The binder covered a largely helical surface on an endonuclease VII domain-containing protein from Burkholderiales, where charged side chains lay interspersed with aromatic and aliphatic ones. Every binding outcome below was inferred from predicted structures, with nothing measured.

Target sequence: MKTCTACQQEKPLTGFSRDKRRGHAARCKDCRKAEVTAWRTKNRESYNASERQRYAESPAKWERHLRSKYGISLAEYAERLAAQGGCCAICRASGDALRETLAVDHDHATGAVRGLLCAKCNRMLGCAVDRPEVLRAGAEYLINAEAARVWIEAVMEAA

Starting binder, 67 residues: GDEFDYSEVKVYKGANGRYYIVSNYYLFSFPIKYVDPDAETDEDIAMDIAYYYFENGEYDLLYLFLR

A model of the two together, with the target as the first chain:
């Protein structure tokens, strides 16, 4: 049992949010919710119509795009993003750090979603026409070019 | 009525120490470490996140989260 400093009611510890570093909060969950609710009610009137309109239309458009093109909801997108740790499936660049939405990659033959990719990796697959042998050849090219460069530098220094 | 319905929020736990949250057609990302580790429901997690935005003055995010 703990007494809430806002409403002065004694409540079970489950009525208080816990922080690993600071223990249970001084204000109960009900009071925290009430504070946020009061803020929401007060501040909805202060937002102008153009701000509300701009935000309201943009995400709904993205949801419709995901559903129509890939057959997934934003919730399904978020679930996949969480499973990938917030990162591109190939290069592991974080979408959050770049403030970019990872692209939905799909198998053109089956329509199945393969994963979420950053714009660069998505484009890379497109340039290779989804052919793994082209990607492998490209990787071999870069490896061989670097090995040749290192060998030349070593020979030049020994001279 | 006019109250925000936290039961409409979807929460997904990422392996990277972050929650991914869908609220009002917006996708949010939030560190798991700032949420009550004993939270059992998406509603409790969502309320912690909303309060964090409120407490830390992230009012633009809070507005979008609670539209």
């Amino acid at each position: 049992m703990k007494t809430c400093t806002a409403c002065q009611q004694e409540k079970p510890l489950t009525g208080f949010s816990r922080d690993k570093r600071r223990g249970h909060a001084a204000r109960c969950k009900d009071c925290r919710k009430a504070e946020v609710t009061a803020w929401r009610t007060k501040n909805r009137e202060s937002y102008n119509a153009s701000e509300r309109q701009r935000y309201a239309e943009s995400p709904a458009k993205w949801e419709r795009h995901l559903r129509s093109k890939y057959g997934i909801s934003l919730a399904e997108y978020a679930e996949r993003l969480a499973a990938q740790g917030g990162c591109c499936a190939i290069c592991r660049a974080s979408g959050d750090a770049l403030r970019e939405t990872l692209a939905v990659d799909h198998d053109h033959a089956t329509g199945a979603v393969r994963g979420l990719l950053c714009a660069k990796c998505n484009r890379m697959l497109g340039c290779a026409v989804d052919r793994p042998e082209v990607l492998r050849a490209g990787a071999e090219y870069l490896i061989n070019a670097e090995a040749a460069r290192v060998w030349i530098e070593a020979v030049m220094e020994a001279a | 009525g006019d109250e925000f319905d936290y039961s409409e929020v979807k929460v997904y736990k990422g392996a990277n120490g972050r929650y991914y949250i869908v609220s009002n057609y917006y996708l949010f990302s939030f560190p798991i470490k700032y949420v009550d580790p004993d939270a059992e429901t998406d509603e409790d997690i969502a309320m912690d996140i909303a309060y964090y935005y409120f407490e830390n003055g992230e009012y633009d995010l809070l507005y979008l989260f609670l539209r």

The binder's first helix ran along target Lys29 to Trp39, and its second met target Trp39, Arg40 and Tyr47. Its strands rested against target Leu74 to Ala82, while an aspartate-bearing loop reached target Ser17 and Arg18. Each variant carried substitutions in the binder and was compared with the reference, meaning the best design up to that point.

Per the model, binding after p.Asp36Ala/p.Leu62Ile moved far downward from the starting reference. Loop residue Asp36 had lain against target Ser17 and Arg18, hydrogen-bonding to the latter's backbone, while Leu62 in the second helix had rested on target Trp39. The variant could not be placed reliably. Losing a polar anchor or putting a β-branched residue in a helix might each have been responsible.

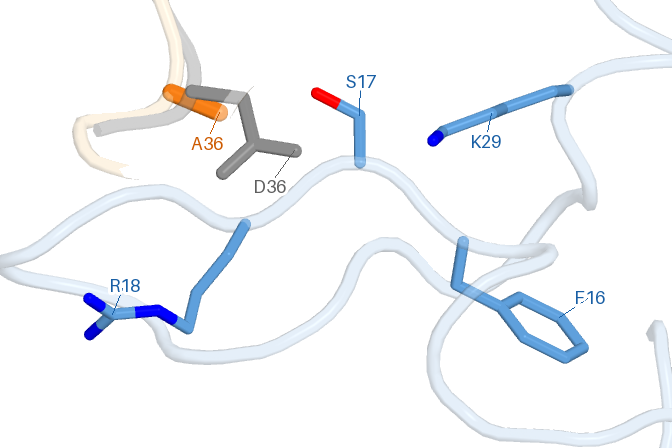
The p.Asp36Ala site, overlaid on the reference pose near target Ser17 and Arg18, with the old side chain gray, the new orange and target residues blue. The close-ups each come from a single predicted structure, whose polar contacts are dashed; only those that persist from model to model count as bonds in the text.

Benchmarked against the reference, p.Leu64Ile ranked lower for predicted binding. Either side chain touched target Tyr55 from the second helix, and binder Asp60 now did too, but binder Tyr12 lost target Ala75 and binder Tyr25 lost target Pro59. Isoleucine suits helices less well than leucine and may have shifted the fit.

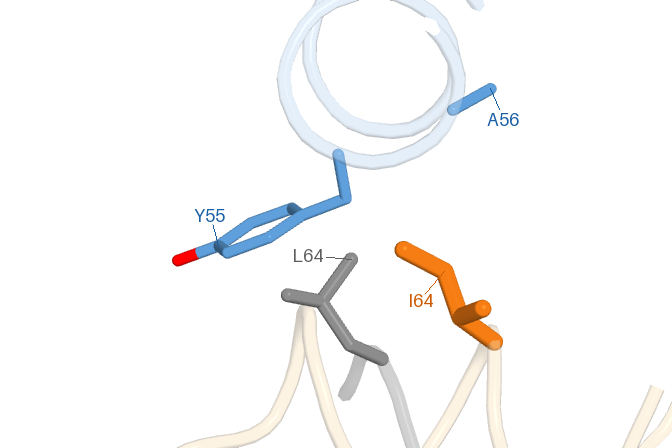
The p.Leu64Ile site beside target Tyr55 and Ala56.

The pair p.Tyr25Asp/p.Tyr26Glu brought no real change in predicted binding. Both tyrosines, where a loop entered the third strand, had covered target Pro59, and Tyr25 had also met target Glu63. Asp25 now put a like charge near that glutamate, and Glu26 only grazed the target. Binder Tyr63 gained contact with target Glu51, perhaps compensating. The reference stood.

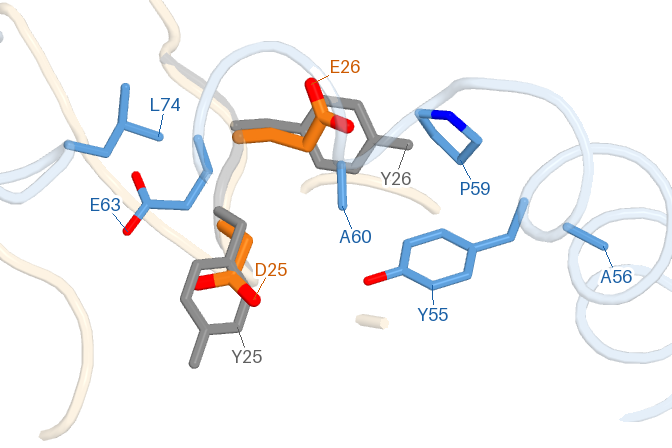
The p.Tyr25Asp/p.Tyr26Glu sites near target Pro59, Glu63 and Leu74.

For p.Glu8Lys/p.Tyr26Arg, computed affinity was higher, and this variant became the reference. Loop position 8 had no persistent target contact before or after. Arg26 merely brushed target Pro59 and Leu74, where tyrosine had rested on the proline, and binder Tyr63 picked up target Asn48. Making the acidic binder less negative may have helped, but the contacts offered little explanation, and neither substitution was tested alone.

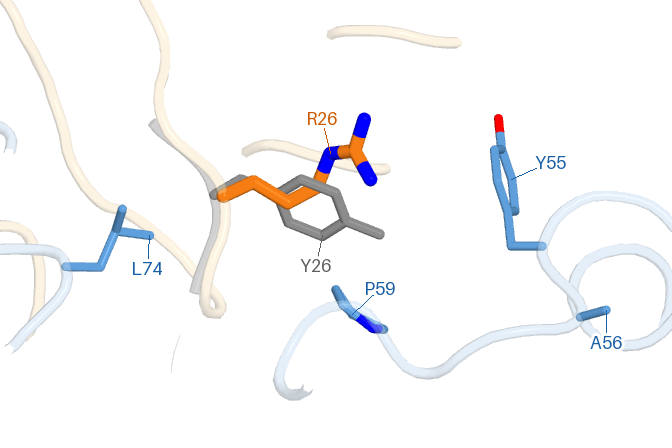
The p.Tyr26Arg site near target Pro59 and Leu74.

Modelled binding moved downward after p.Leu64Asn. In the new reference, Leu64 had no lasting target contact, and asparagine scarcely reached target Tyr55. However, binder Tyr63 lost its packing against target Asn48, and binder Arg67 lost backbone hydrogen bonds with target Arg40 and Arg44. As with isoleucine, a poorer helix former may have unsettled the binder's C-terminal end.

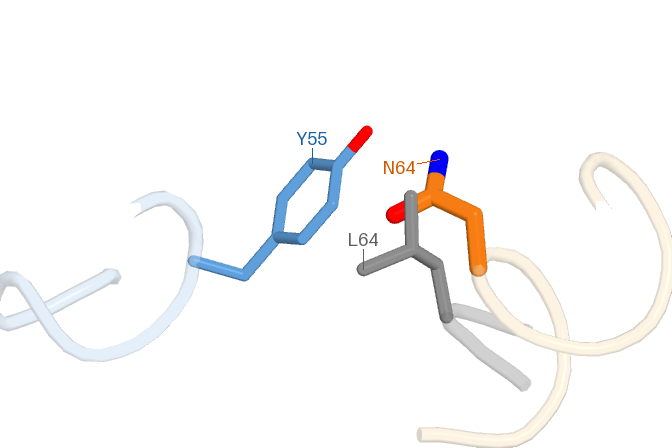
The p.Leu64Asn site beside target Tyr55.

Set against the reference, p.Arg18Leu ranked far lower for predicted binding. The binder's Arg18, on its second strand, had only skimmed target Asp96, yet the leucine variant yielded no dependable complex. So faint a contact hardly explained this, although longer-range attraction or a role in the binder's fold was possible.

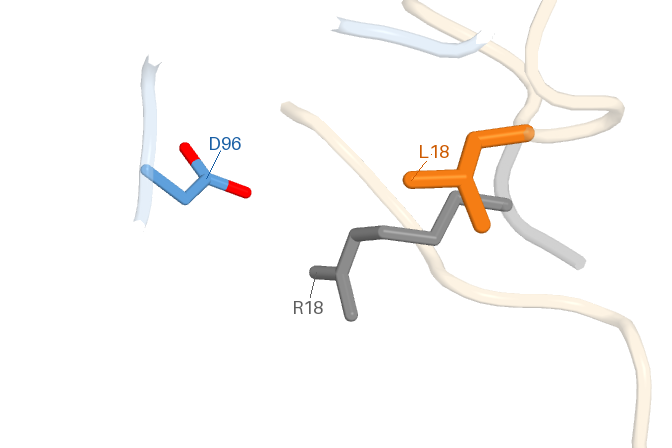
The p.Arg18Leu site, overlaid on the reference pose near target Asp96.

The pair p.Asp60Ala/p.Leu62Ala gave a worse predicted binder. In the second helix, Asp60 had formed a salt bridge with target Arg54, which alanine could not keep. Ala62 still touched target Trp39, though with less nonpolar surface to offer than leucine. Binder Arg67 also let go of target Arg44 and Pro59. Either truncation could have contributed.

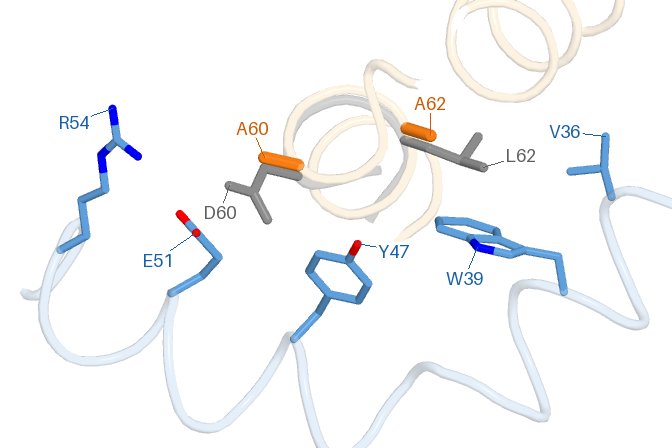
The p.Asp60Ala/p.Leu62Ala sites near target Trp39 and Arg54.

With p.Ala50Leu, expected affinity was lower than the reference's. Ala50 in the first helix had just grazed target Val36, and the larger leucine made no consistent contact at all. Binder Glu43 gained a salt bridge with target Lys33, but binder Asp36 slipped off target Ser17, and binder Arg67 off target Arg44 and Pro59. The extra bulk apparently rearranged the interface without filling anything.

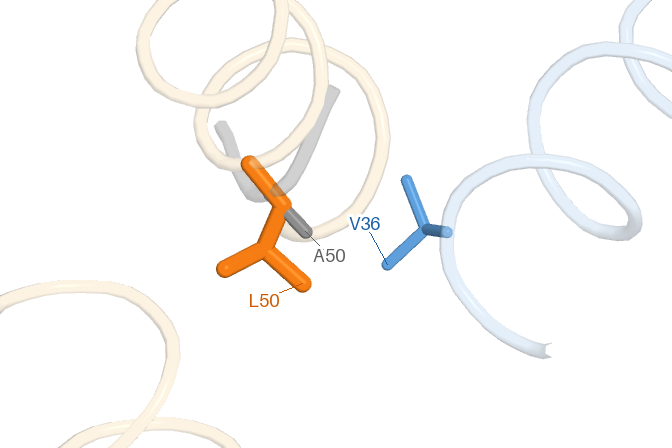
The p.Ala50Leu site beside target Val36.

According to the model, binding fell steeply after p.Phe4Val/p.Leu66Ile. Phe4 in the N-terminal loop and Leu66 in the second helix had both pressed against target Arg40, with Leu66 adding a backbone hydrogen bond. No trustworthy binding arrangement emerged. Arginine offers a long, partly nonpolar surface, which the β-branched replacements may have covered poorly, though their effects were not separated.

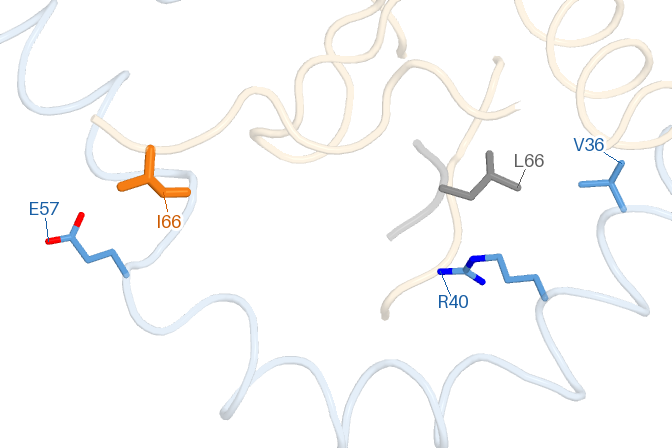
The p.Leu66Ile site, overlaid on the reference pose near target Arg40.

Compared with the reference, p.Tyr63Ser ranked lower for modelled binding. From the second helix, Tyr63 had leaned on target Tyr47 and Asn48 and hydrogen-bonded to target Asn48 and Glu51. Serine kept Tyr47 and Glu51 but lost Asn48, and binder Arg67 again left target Arg44 and Pro59. A hydroxyl alone seemed unable to replace the ring's reach and surface.

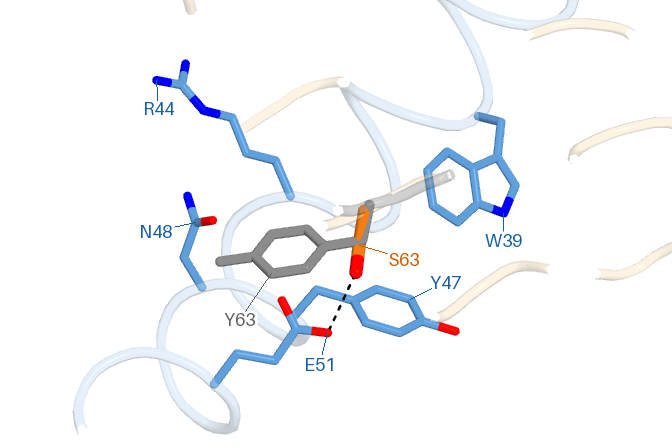
The p.Tyr63Ser site near target Tyr47, Asn48 and Glu51.

The substitution p.Phe54Tyr gave a better predicted binder and was carried forward into the reference. Both rings sat against target Glu35, Val36 and Trp39 from the first helix, so the contacts did not account for the gain. Plausibly, tyrosine preserved the aromatic packing while its hydroxyl suited the polar edge of this patch.

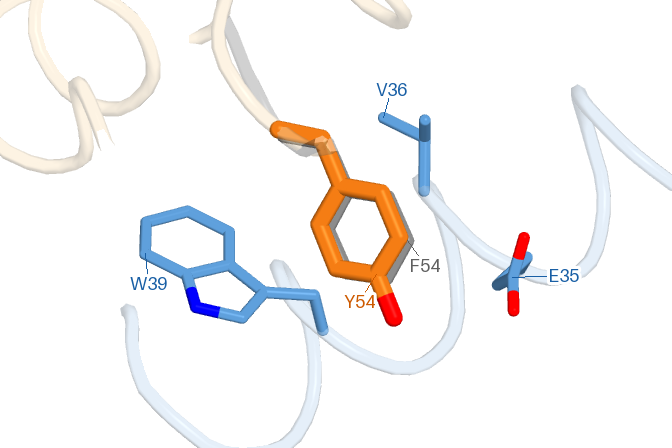
The p.Phe54Tyr site against target Glu35, Val36 and Trp39.

For p.Asp2Tyr/p.Asn16Thr, predicted affinity was far lower. Near the N-terminus, Tyr2 kept a backbone hydrogen bond with target Arg40 and lay against it, but forfeited aspartate's salt bridge with target Arg44. In its loop, Thr16 retained asparagine's packing and hydrogen bond to the backbone of target Gly85. Despite some gains elsewhere, binder Tyr25 lost target Pro59 and Glu63, and binder Leu27 lost target Trp62. The missing charge pair was one suspect, and an altered loop shape another.

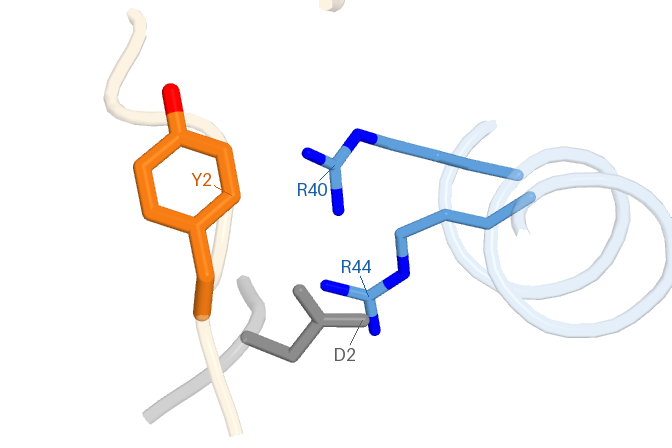
The p.Asp2Tyr site near target Arg40 and Arg44.

In the model, p.Tyr25Asp/p.Tyr54Leu sent binding sharply downward. Asp25 traded packing on target Pro59, Ala60 and Glu63 for a like charge near the glutamate, while Leu54 kept the same neighbors as tyrosine. A salt bridge that binder Arg26 made with target Glu51 in this reference disappeared, as did binder Leu27's contact with target Trp62. Asp25 had been tolerated earlier, which cast suspicion on losing the ring at 54, but position 26 had differed then, so the cause remained open.

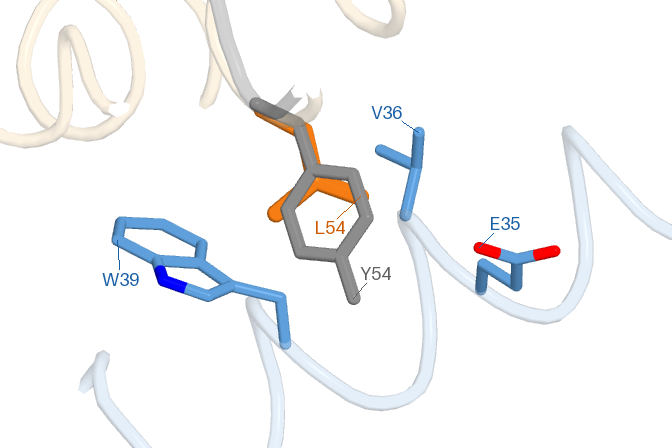
The p.Tyr54Leu site against target Glu35, Val36 and Trp39.

Weighed against the reference, p.Ser29Gln/p.Leu62Lys ranked far lower for computed binding. Ser29 on the third strand had made only glancing contact with target Asp96, whereas Leu62 had lain on target Trp39. The variant's position on the target was uncertain. Lysine may have been a poor fit for that nonpolar contact, in keeping with the other Leu62 replacements, but all of them came with a second substitution.

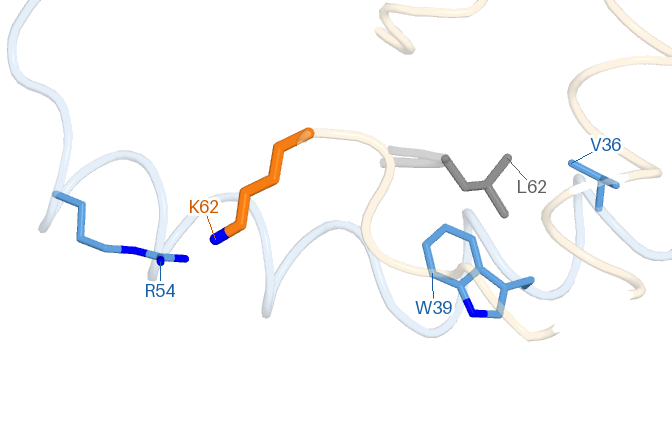
The p.Leu62Lys site, overlaid on the reference pose near target Val36, Trp39 and Arg54.

The pair p.Tyr25Gly/p.Leu64Glu made a much worse predicted binder. Glycine left the target's Pro59 to Glu63 patch almost uncovered, and Glu64 placed a negative charge near target Glu51, where leucine had made no stable contact. Binder Arg26 lost its salt bridge to that glutamate, and binder Leu27 lost target Trp62. Repulsion and a more flexible loop could both have played a part.

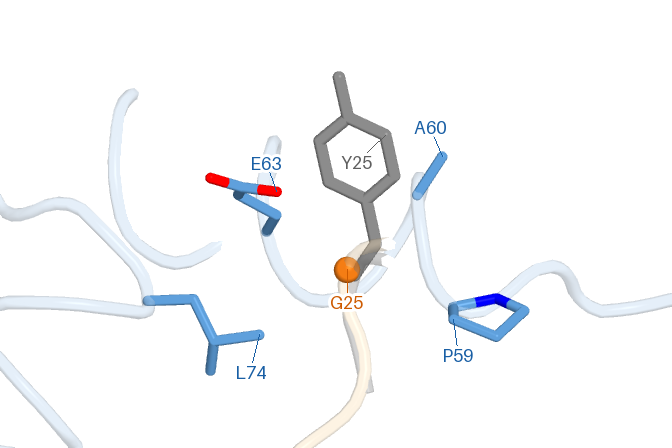
The p.Tyr25Gly site near target Pro59, Ala60 and Glu63.

With p.Tyr51Phe, modelled affinity was similar, and the reference was retained. In the first helix, phenylalanine kept tyrosine's packing on target Arg32 and Val36 and extended it to target Lys29 and Lys33. Binder Glu55 also gained salt bridges with target Arg27 and Arg32. The hydroxyl appeared dispensable, and the extra contacts brought no clear benefit.

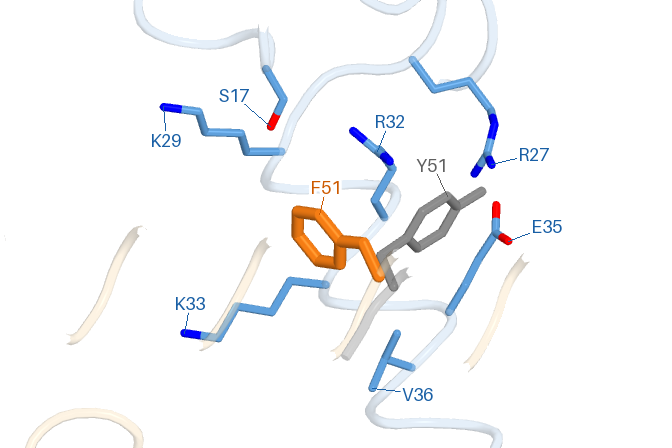
The p.Tyr51Phe site among target Lys29, Arg32, Lys33 and Val36.

Per the model, binding after p.Asn16Ile dropped far below the reference. Asn16 had nestled against target Gly85 and hydrogen-bonded to its backbone, and with isoleucine no credible complex was predicted. Isoleucine's side chain cannot form that bond. However, threonine had kept it in a variant that also fared badly, so β-branching, common to both, may have strained this loop as well.

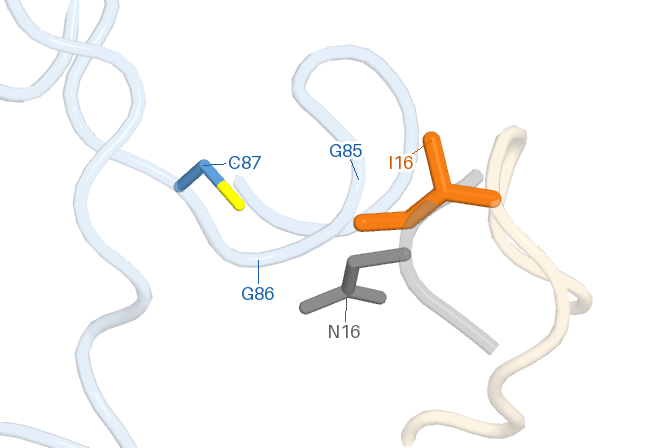
The p.Asn16Ile site, overlaid on the reference pose near target Gly85 and Gly86.

The best design overall was p.Glu8Lys/p.Tyr26Arg/p.Phe54Tyr, which had a confidently modelled interface and ranked far above the starting binder for predicted binding.

Final binder: GDEFDYSKVKVYKGANGRYYIVSNYRLFSFPIKYVDPDAETDEDIAMDIAYYYYENGEYDLLYLFLR

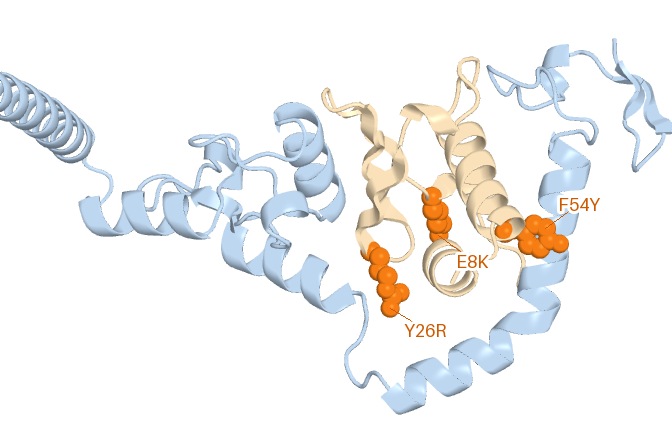
The whole final complex, with the target pale blue, the binder pale orange and the side chains of p.Glu8Lys/p.Tyr26Arg/p.Phe54Tyr as orange spheres.

Taken together, the predictions favored aromatic cover of the target's Arg32 to Trp39 stretch. Binder position 54 did best as tyrosine, position 51 accepted tyrosine or phenylalanine, and Tyr59 and Leu62 completed the packing on target Trp39. Binder Tyr63 supplied both a ring and a hydroxyl to target Tyr47, Asn48 and Glu51. On the strand side, binder Tyr12, Tyr20, Val22 and Leu27 covered target Leu74 to Ala82, though these positions were never varied.

Around that packing, the models favored retaining binder Asn16 at the backbone of target Gly85, along with the binder's Arg18, Ala50 and Leu64 despite their meager direct contacts. Evidence from paired substitutions, and therefore less certain, supported binder Phe4 and Leu66 around target Arg40, Asp2 opposite target Arg44, Asp36 at the target's Ser17 and Arg18 loop, and Lys8 together with Arg26, which came to face target Glu51.

The predictions argued against added bulk at binder position 50, a small side chain at 63, and β-branched or poorly helix-forming replacements at 16 and 64, respectively. More tentatively, they discouraged replacing Leu62, removing the ring at 54, or placing an acid near target Glu51 from position 64.